User: The target is large ribosomal subunit protein uL24 from Cyanobacteriota, possibly just one domain of it.

Target sequence: MAGRKSSTPTRHKMHVKTGDTVQVISGRDKGKVGEVIKTLPKSSKVVVKDVNIRTKHVKPQQEGESGQIQTFEAPIHSSNVMHYSEKEKVASRIGYQLTEDGRKVRVLKKTGEVID

Starting minibinder: QEVDFRDLSADDLEDFFDAYERFLARNGLSEDDDFSFEYIDPNGYLFKVEVKDGKEMFYAYRLPQ

The two are predicted to dock like this:
């Protein structure tokens, strides 16, 4: 029997950040473009606006009324998304450039757009 | 009290979906099955999922402290 693994969760470095525009490149929502609402670094997942839509119950506000059905975005694995240029209408991997003050910023490789 | 999934922290959301996905895998369940699932996380949230007739419904509540 294999030895016991560490119980300490690891937070993975994410190539996407909240606010980034991404395109879904695989799975049920392939082709959809949306903004990253939230990152989930323990599982390397992201929540993307209008992607992986699920339904939730909301209790009624008035006595005697049925509950309401609303939607929310469930997580998807970050490997299923790629950064997207709305200007050029193309998905792109990212790279990095140094600014004049020596900071590293993210750029879209296909378009040269700075996304930081 | 009922809470919005959009307002959950990253940790609470991750813990719930990890637990739910493990439950589905352990029991060989898919969206074609009828089932229910409940999960209480360490921060006092109760999550429920009910799937009936191909319709999946999520619930989240903050338990009294």
């Amino acid at each position: 029997m294999a030895g016991r693994k560490s119980s300490t969760p690891t937070r993975h470095k994410m190539h996407v950040k909240t606010g980034d525009t991404v395109q879904v490149i695989s799975g049920r929502d392939k082709g959809k473009v949306g903004e990253v609402i939230k990152t989930l670094p323990k599982s390397s997942k992201v929540v993307v606006k209008d992607v992986n839509i699920r339904t939730k119950h909301v209790k009624p506000q008035q006595e005697g009324e049925s509950g309401q059905i609303q939607t929310f975005e469930a997580p998807i694995h970050s490997s299923n998304v790629m950064h997207y240029s709305e200007k050029e209408k193309v998905a792109s991997r990212i790279g990095y450039q140094l600014t004049e003050d020596g900071r590293k910023v993210r750029v879209l490789k296909k378009t040269g757009e700075v996304i930081d | 009290q009922e809470v919005d999934f959009r307002d959950l922290s990253a940790d609470d959301l991750e813990d719930f979906f990890d637990a739910y996905e493990r439950f589905l895998a352990r029991n060989g369940l898919s969206e074609d099955d009828d089932f229910s699932f409940e999960y209480i996380d360490p921060n006092g949230y109760l999550f429920k999922v009910e799937v009936k007739d191909g319709k999946e419904m999520f619930y989240a509540y903050r338990l009294p402290q």

Expert: All structures and outcomes here are computed rather than measured, with each effect drawn from a comparison of predicted interfaces.

User: In the first trial, which way do D11Q and Y59H push binding?

Expert: Downward, by prediction. In the binder's first helix, D11 forms a salt bridge with target R11, which neutral glutamine gives up. On the third strand, histidine still rests against target H57, as Y59 does, but binder E2 and F5 lose their packing on target V58 and K56. Either replacement could be responsible, and the starting design remains the incumbent.

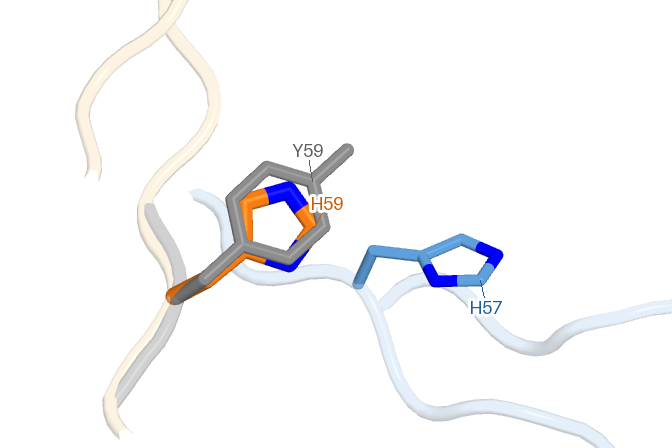
Y59H beside target H57, with the old side chain in gray, the new one in orange and the target in blue. The close-ups each come from a single predicted structure, whose polar contacts are dashed; the text goes by what most predictions agree on, which may be fewer bonds.

User: Is Y59V on its own worth pursuing?

Expert: No, it is predicted to bind worse. Valine only grazes target H57, probably because it lacks the reach and broad face of the tyrosine ring. Binder E2 also loses its packing on target V58 and its hydrogen bond to the backbone of K59.

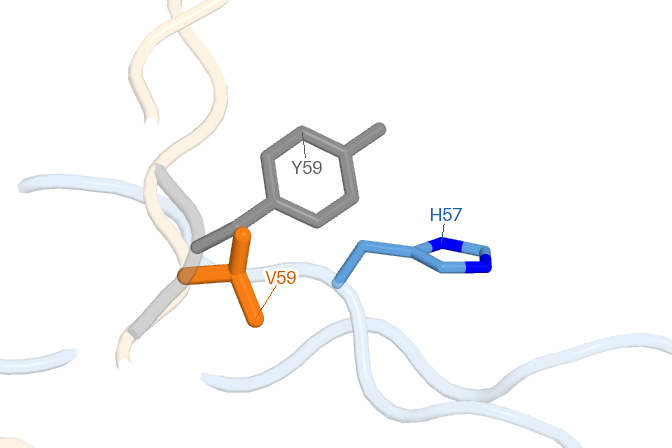
Y59V beside target H57.

User: Would L8M with E56D hurt how the binder sticks?

Expert: Yes, the pair is predicted to hurt. Methionine keeps the binder loop's backbone hydrogen bond to target K38. On the third strand, aspartate keeps both the salt bridge with target R54 and the backbone bond to T55. Binder L13 shifts from target P75 to K38, but the contacts offer no clear explanation.

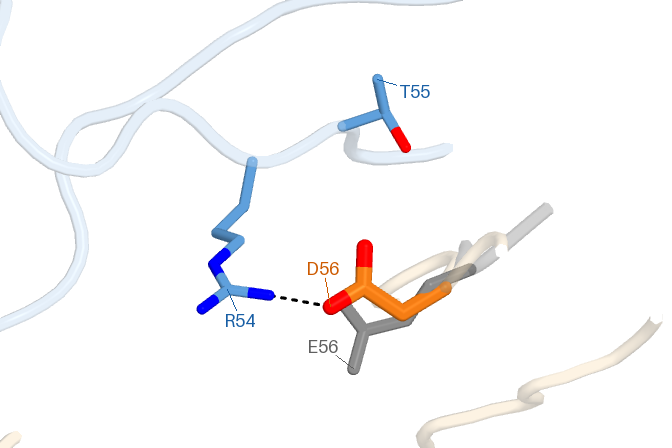
E56D with target R54 and T55.

User: Should F17K with F58G be avoided?

Expert: Yes, predicted binding drops sharply, and the variant has no reliable placement on the target. Binder F17, in the first helix, lies against target F72, A74 and P75. Binder F58 rests on target R54, K56 and F72 while its backbone pairs with T55 and H57. Lysine brings charge to a nonpolar patch and glycine removes a ring and loosens a strand, so either could do the damage.

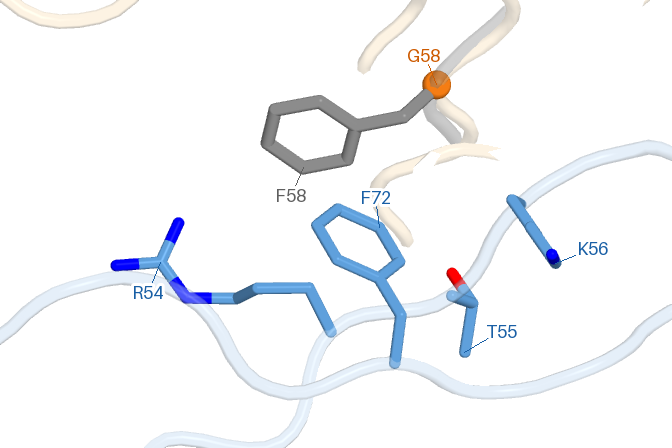
F58G, laid onto the incumbent's pose, with target R54, T55, K56 and F72.

User: Where do D15W, F17I and E31D take binding?

Expert: Far downward in the prediction, with no trustworthy pose. Tryptophan cannot keep binder D15's salt bridge with target K42, and isoleucine, though hydrophobic, may not cover target F72, A74 and P75 as a flat ring does. Binder E31, in a loop, has no steady contact to lose. The effects cannot be separated.

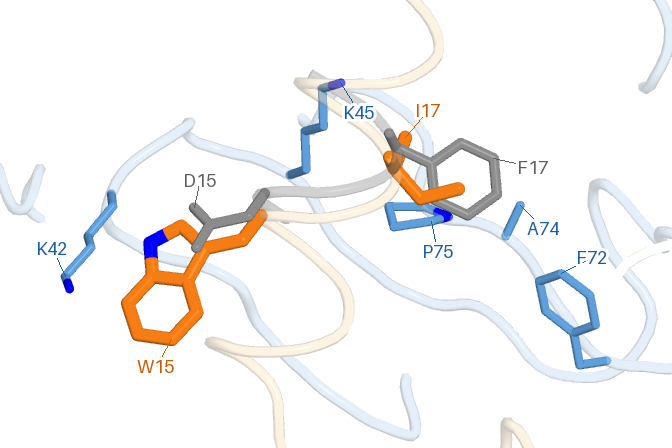
F17I and D15W with target K42, K45, F72, A74 and P75.

User: Is the variant with F5A and E56K promising?

Expert: No, it is expected to bind far worse, and where it would sit is uncertain. Alanine removes the ring with which the binder's opening loop meets target K56 and F72. Lysine puts a positive charge where binder E56 pairs with target R54. Lost packing and repulsion are both plausible causes.

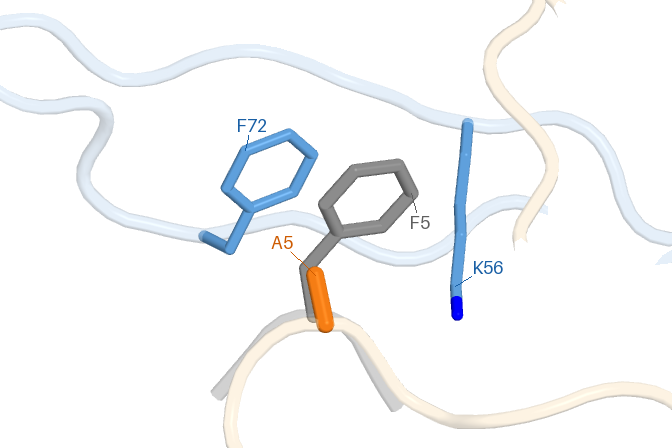
F5A with target K56 and F72.

User: Would L8H, E14N and E21W together do harm?

Expert: Yes, a great deal by prediction, leaving no dependable pose. Binder E14, in the first helix, packs against target L40 and K42 and hydrogen-bonds to S43 and to the backbone of K42 and S43. Shorter, neutral asparagine may not sustain that network. E21W also removes a salt bridge with target K45, and L8H alters a residue whose backbone bonds to target K38, so the blame is unassigned.

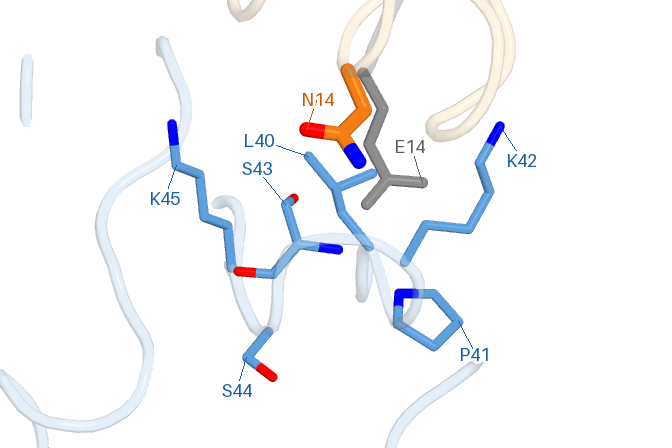
E14N, laid onto the incumbent's pose, beside the target stretch from L40 to K45.

User: Should I steer clear of E14K with Y59L?

Expert: Yes, modelled binding falls steeply and no convincing pose emerges. A carboxylate suits the backbone NH groups around target K42 and S43, whereas lysine cannot accept their hydrogen bonds and brings like charge near K42. Leucine also removes the binder's ring against target H57, which may add to the loss.

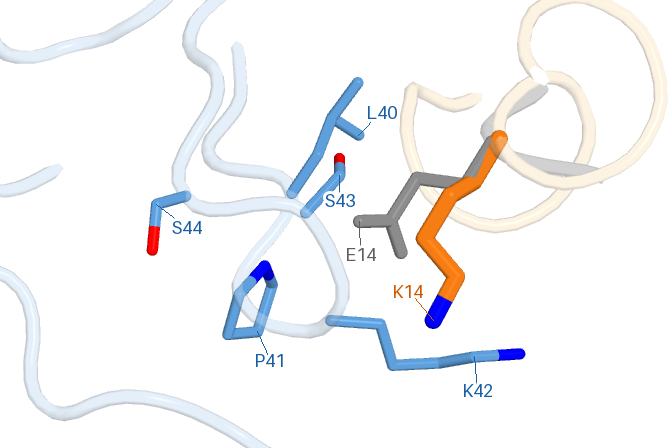
E14K, laid onto the incumbent's pose, beside target L40 to S44.

User: In which direction do E2Y and F58M move binding?

Expert: Steeply downward, as modelled. In the opening loop, binder E2 hydrogen-bonds to the backbone of target V58 and K59, while tyrosine merely brushes target H57. Methionine keeps the strand pairing and the contact with target F72 but leaves R54 and K56, and binder E56 loses its backbone bond to target T55. Weakening the loop and strand together may account for the drop.

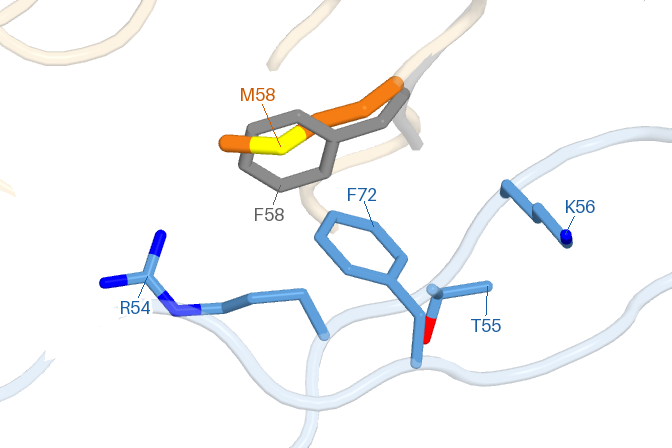
F58M with target R54, T55, K56 and F72.

User: Is F58M worth pursuing alongside R6N?

Expert: No, predicted binding is worse. Asparagine in the opening loop escapes the like charge of target K49 and hydrogen-bonds to target K56, but gives up the salt bridge with E73. Methionine reaches target R54 and F72 here, yet again misses K56. That hints that the ring fills this site better, though F58M is not isolated.

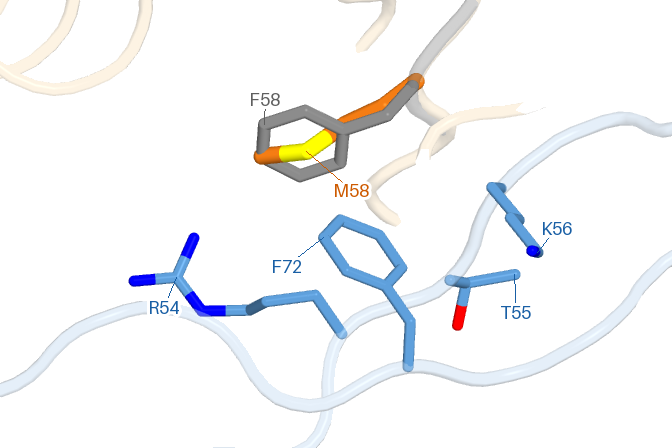
F58M, from the variant with R6N, beside target R54, T55, K56 and F72.

User: Would D32K with M57V hurt?

Expert: No, they are predicted to help, and this variant becomes the incumbent. Binder position 32, in a loop, has no steady target contact before or after. Binder M57 packs on target T55, K56, H57 and I69, while valine keeps only K56 and H57, so the contacts don't explain the gain. Valine's preference for strands may steady the binder's pairing edge, but D32K could also contribute.

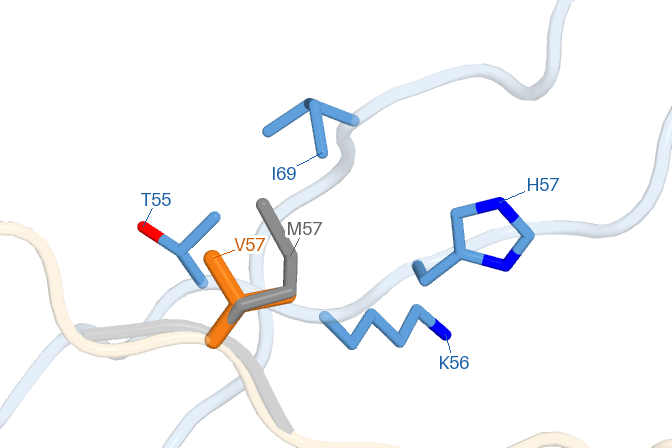
M57V with target T55, K56, H57 and I69.

User: Should E2D be avoided on this new incumbent?

Expert: No, it boosts predicted binding and is carried forward. Aspartate gives up a hydrogen bond to target H57 and packing on K59, keeps V58 and the K59 backbone bond, and gains a salt bridge with target K56. Binder D4 loses its own bridge to that lysine, and binder V57 and F58 stop packing on it. The shorter acid seems to place its charge better for this stretch of the target.

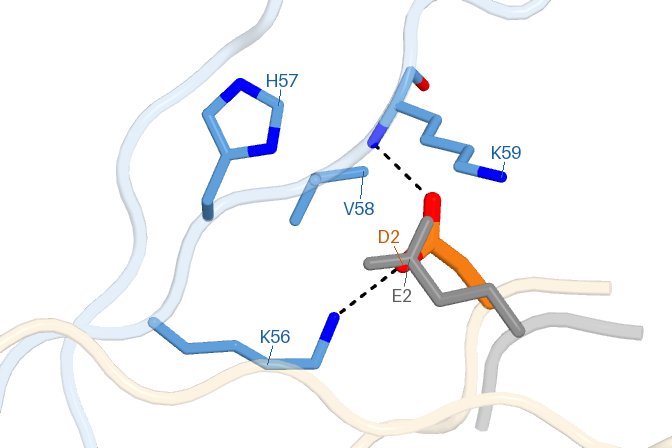
E2D with target K56, H57, V58 and K59.

User: Which way do D18I, K48E and E56P push binding?

Expert: Upward, by prediction, and all three join the incumbent. Isoleucine gives the first helix new packing on target S43. On the second strand, E48 just skims target K59, probably a friendlier charge there than lysine. Proline gives up the salt bridge with target R54, but binder E31 takes it over, suggesting that the acid need not come from position 56. No single replacement can claim the gain.

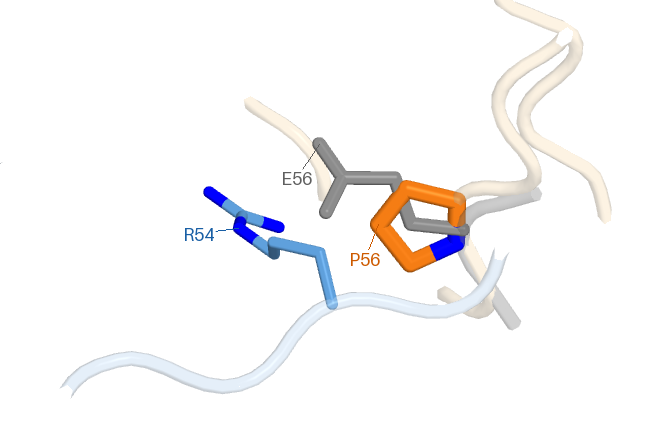
E56P beside target R54.

User: Are F5W and E21W worth taking further?

Expert: No, the variant is predicted to bind far worse. Binder W5 still packs on target K56 and F72, while W21 trades the salt bridge with target K45 for packing on K45 and P75. The lost charge pair or the extra bulk may be costly, though the contacts hardly explain so large a fall.

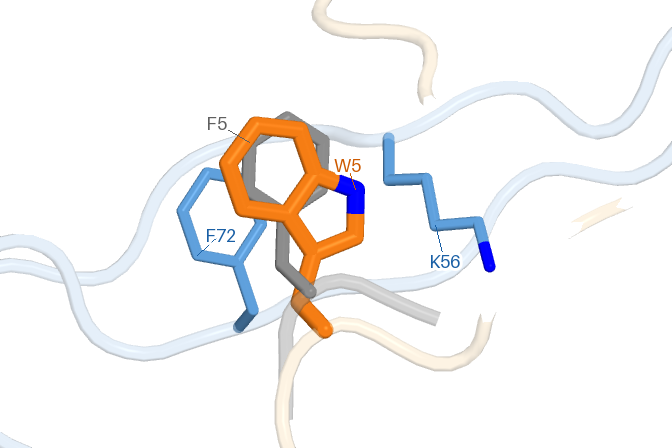
F5W with target K56 and F72.

User: Would L13N with F58L weaken the hold?

Expert: Yes, severely in the prediction, and the pose becomes unreliable. Binder L13 only lightly contacts target K38, L40 and V47, but polar asparagine may unsettle that largely nonpolar face of the helix. Leucine removes the binder's ring against target R54 and F72. As with glycine and methionine there, the aromatic shape may be missed, although each comes with another replacement.

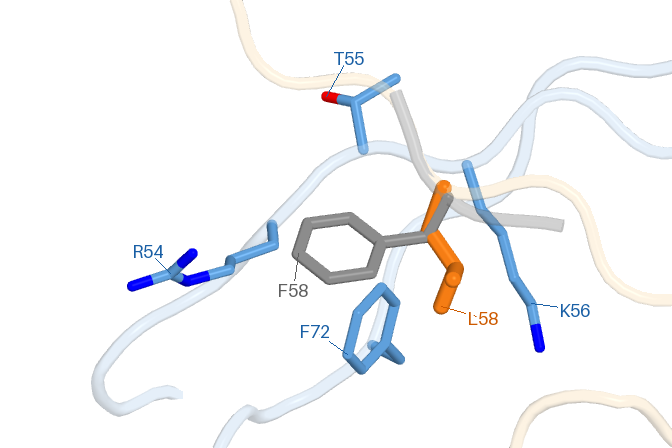
F58L with target R54, T55, K56 and F72.

User: Should V51S be avoided?

Expert: Not necessarily; it is predicted to be about neutral. This position on the binder's second strand has no steady target contact as valine or serine, which probably explains the indifference. The incumbent keeps valine.

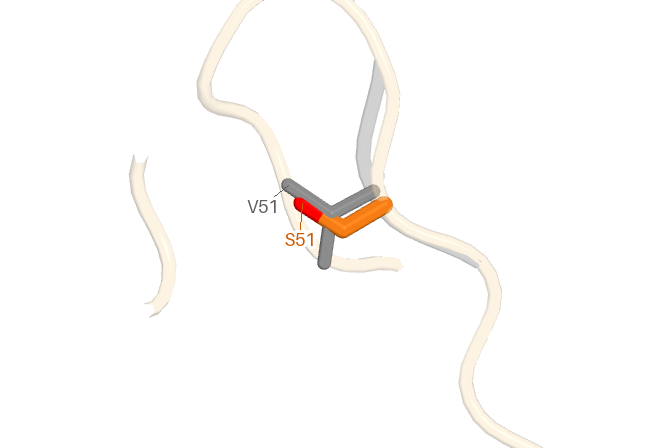
V51S, with no target residue near enough to draw.

User: What direction does binding take with A10L, D15Y and E48W?

Expert: Sharply downward, as computed, with no credible pose. Binder A10 lies just against target K38, T39 and L40, where leucine may not fit. Tyrosine forfeits the salt bridge with target K42, and tryptophan replaces the acid near target K59. All three add bulk, and any could be the cause.

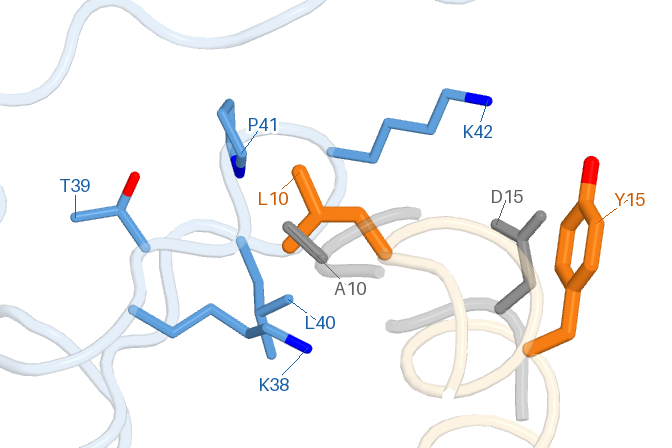
A10L and D15Y beside target K38 to K42.

User: Is D11N worth pursuing?

Expert: Not for binding, which is predicted to stay about the same. Asparagine exchanges the salt bridge with target R11 for a hydrogen bond to target K42. The bridge therefore looks replaceable, which hints that Y59H matters more than D11Q in their shared trial, though the residue and background differ. The incumbent keeps D11.

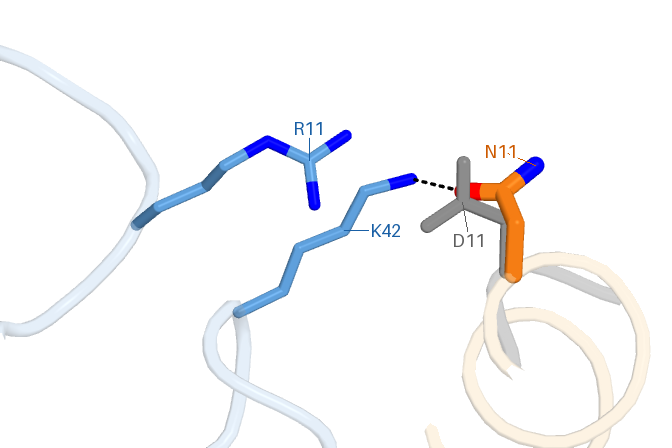
D11N with target R11 and K42.

User: Would F5Y, E14Q and V57Q hurt?

Expert: Yes, they are predicted to hurt badly, and no placement is dependable. Tyrosine adds a hydroxyl to the ring against target K56 and F72, and Q57 replaces the strand-favoring valine on target H57. Binder Q14 keeps glutamate's length without its charge. The loop at target K42 and S43 may need the carboxylate itself, which fits the asparagine and lysine variants too, but none isolates it.

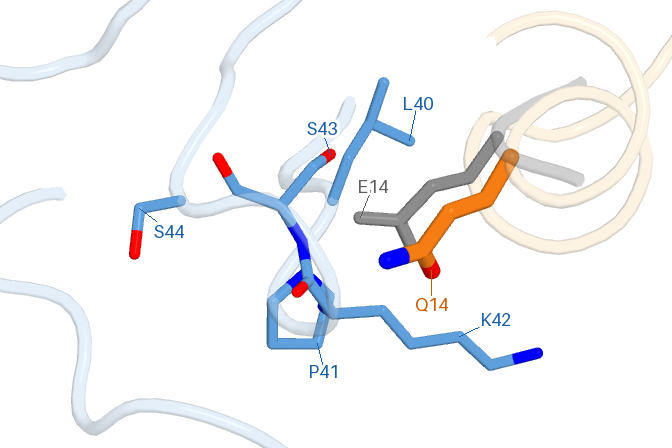
E14Q, laid onto the incumbent's pose, beside target L40 to S44.

User: Which design is best overall?

Expert: The incumbent carrying E2D, D18I, D32K, K48E, E56P and M57V. It is predicted to bind far better than the start, and its interface is modelled with confidence.

Final sequence: QDVDFRDLSADDLEDFFIAYERFLARNGLSEKDDFSFEYIDPNGYLFEVEVKDGKPVFYAYRLPQ

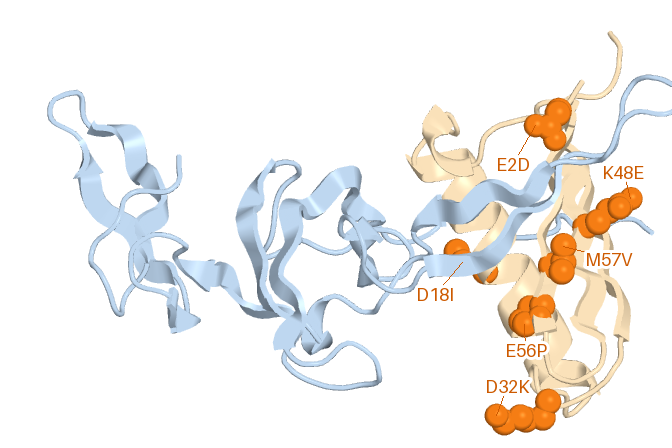
The whole final complex, with the target in pale blue, the binder in pale orange and the side chains that differ from the start as orange spheres.

User: What does this target want from a binder?

Expert: The predictions favor a binder strand that pairs with the backbone of target T55 and H57, with phenylalanines at binder positions 5, 17 and 58 gathered around target F72. They also favor tyrosine at binder position 59 against target H57, where valine alone lowers predicted binding.

Around that core, they favor acids facing the target's basic side chains: binder D2 at K56, D15 at K42, E21 at K45 and E31 at R54. Binder E14 appears to anchor the helix to the loop at target K42 and S43, and binder R6 pairs with target E73. Aspartate over glutamate at position 2 is the only gain traced to a single replacement, while I18, E48, P56, K32 and V57 are supported only in groups. Binder positions 11 and 51 tolerate asparagine and serine respectively.

The predictions argue against exchanging the three phenylalanines, even for similar residues, removing the charge of E14, or putting bulky aromatics in place of the acids at 2, 15 and 21. Those warnings rest on combined replacements, so they mark risky choices without fixing the cost of each.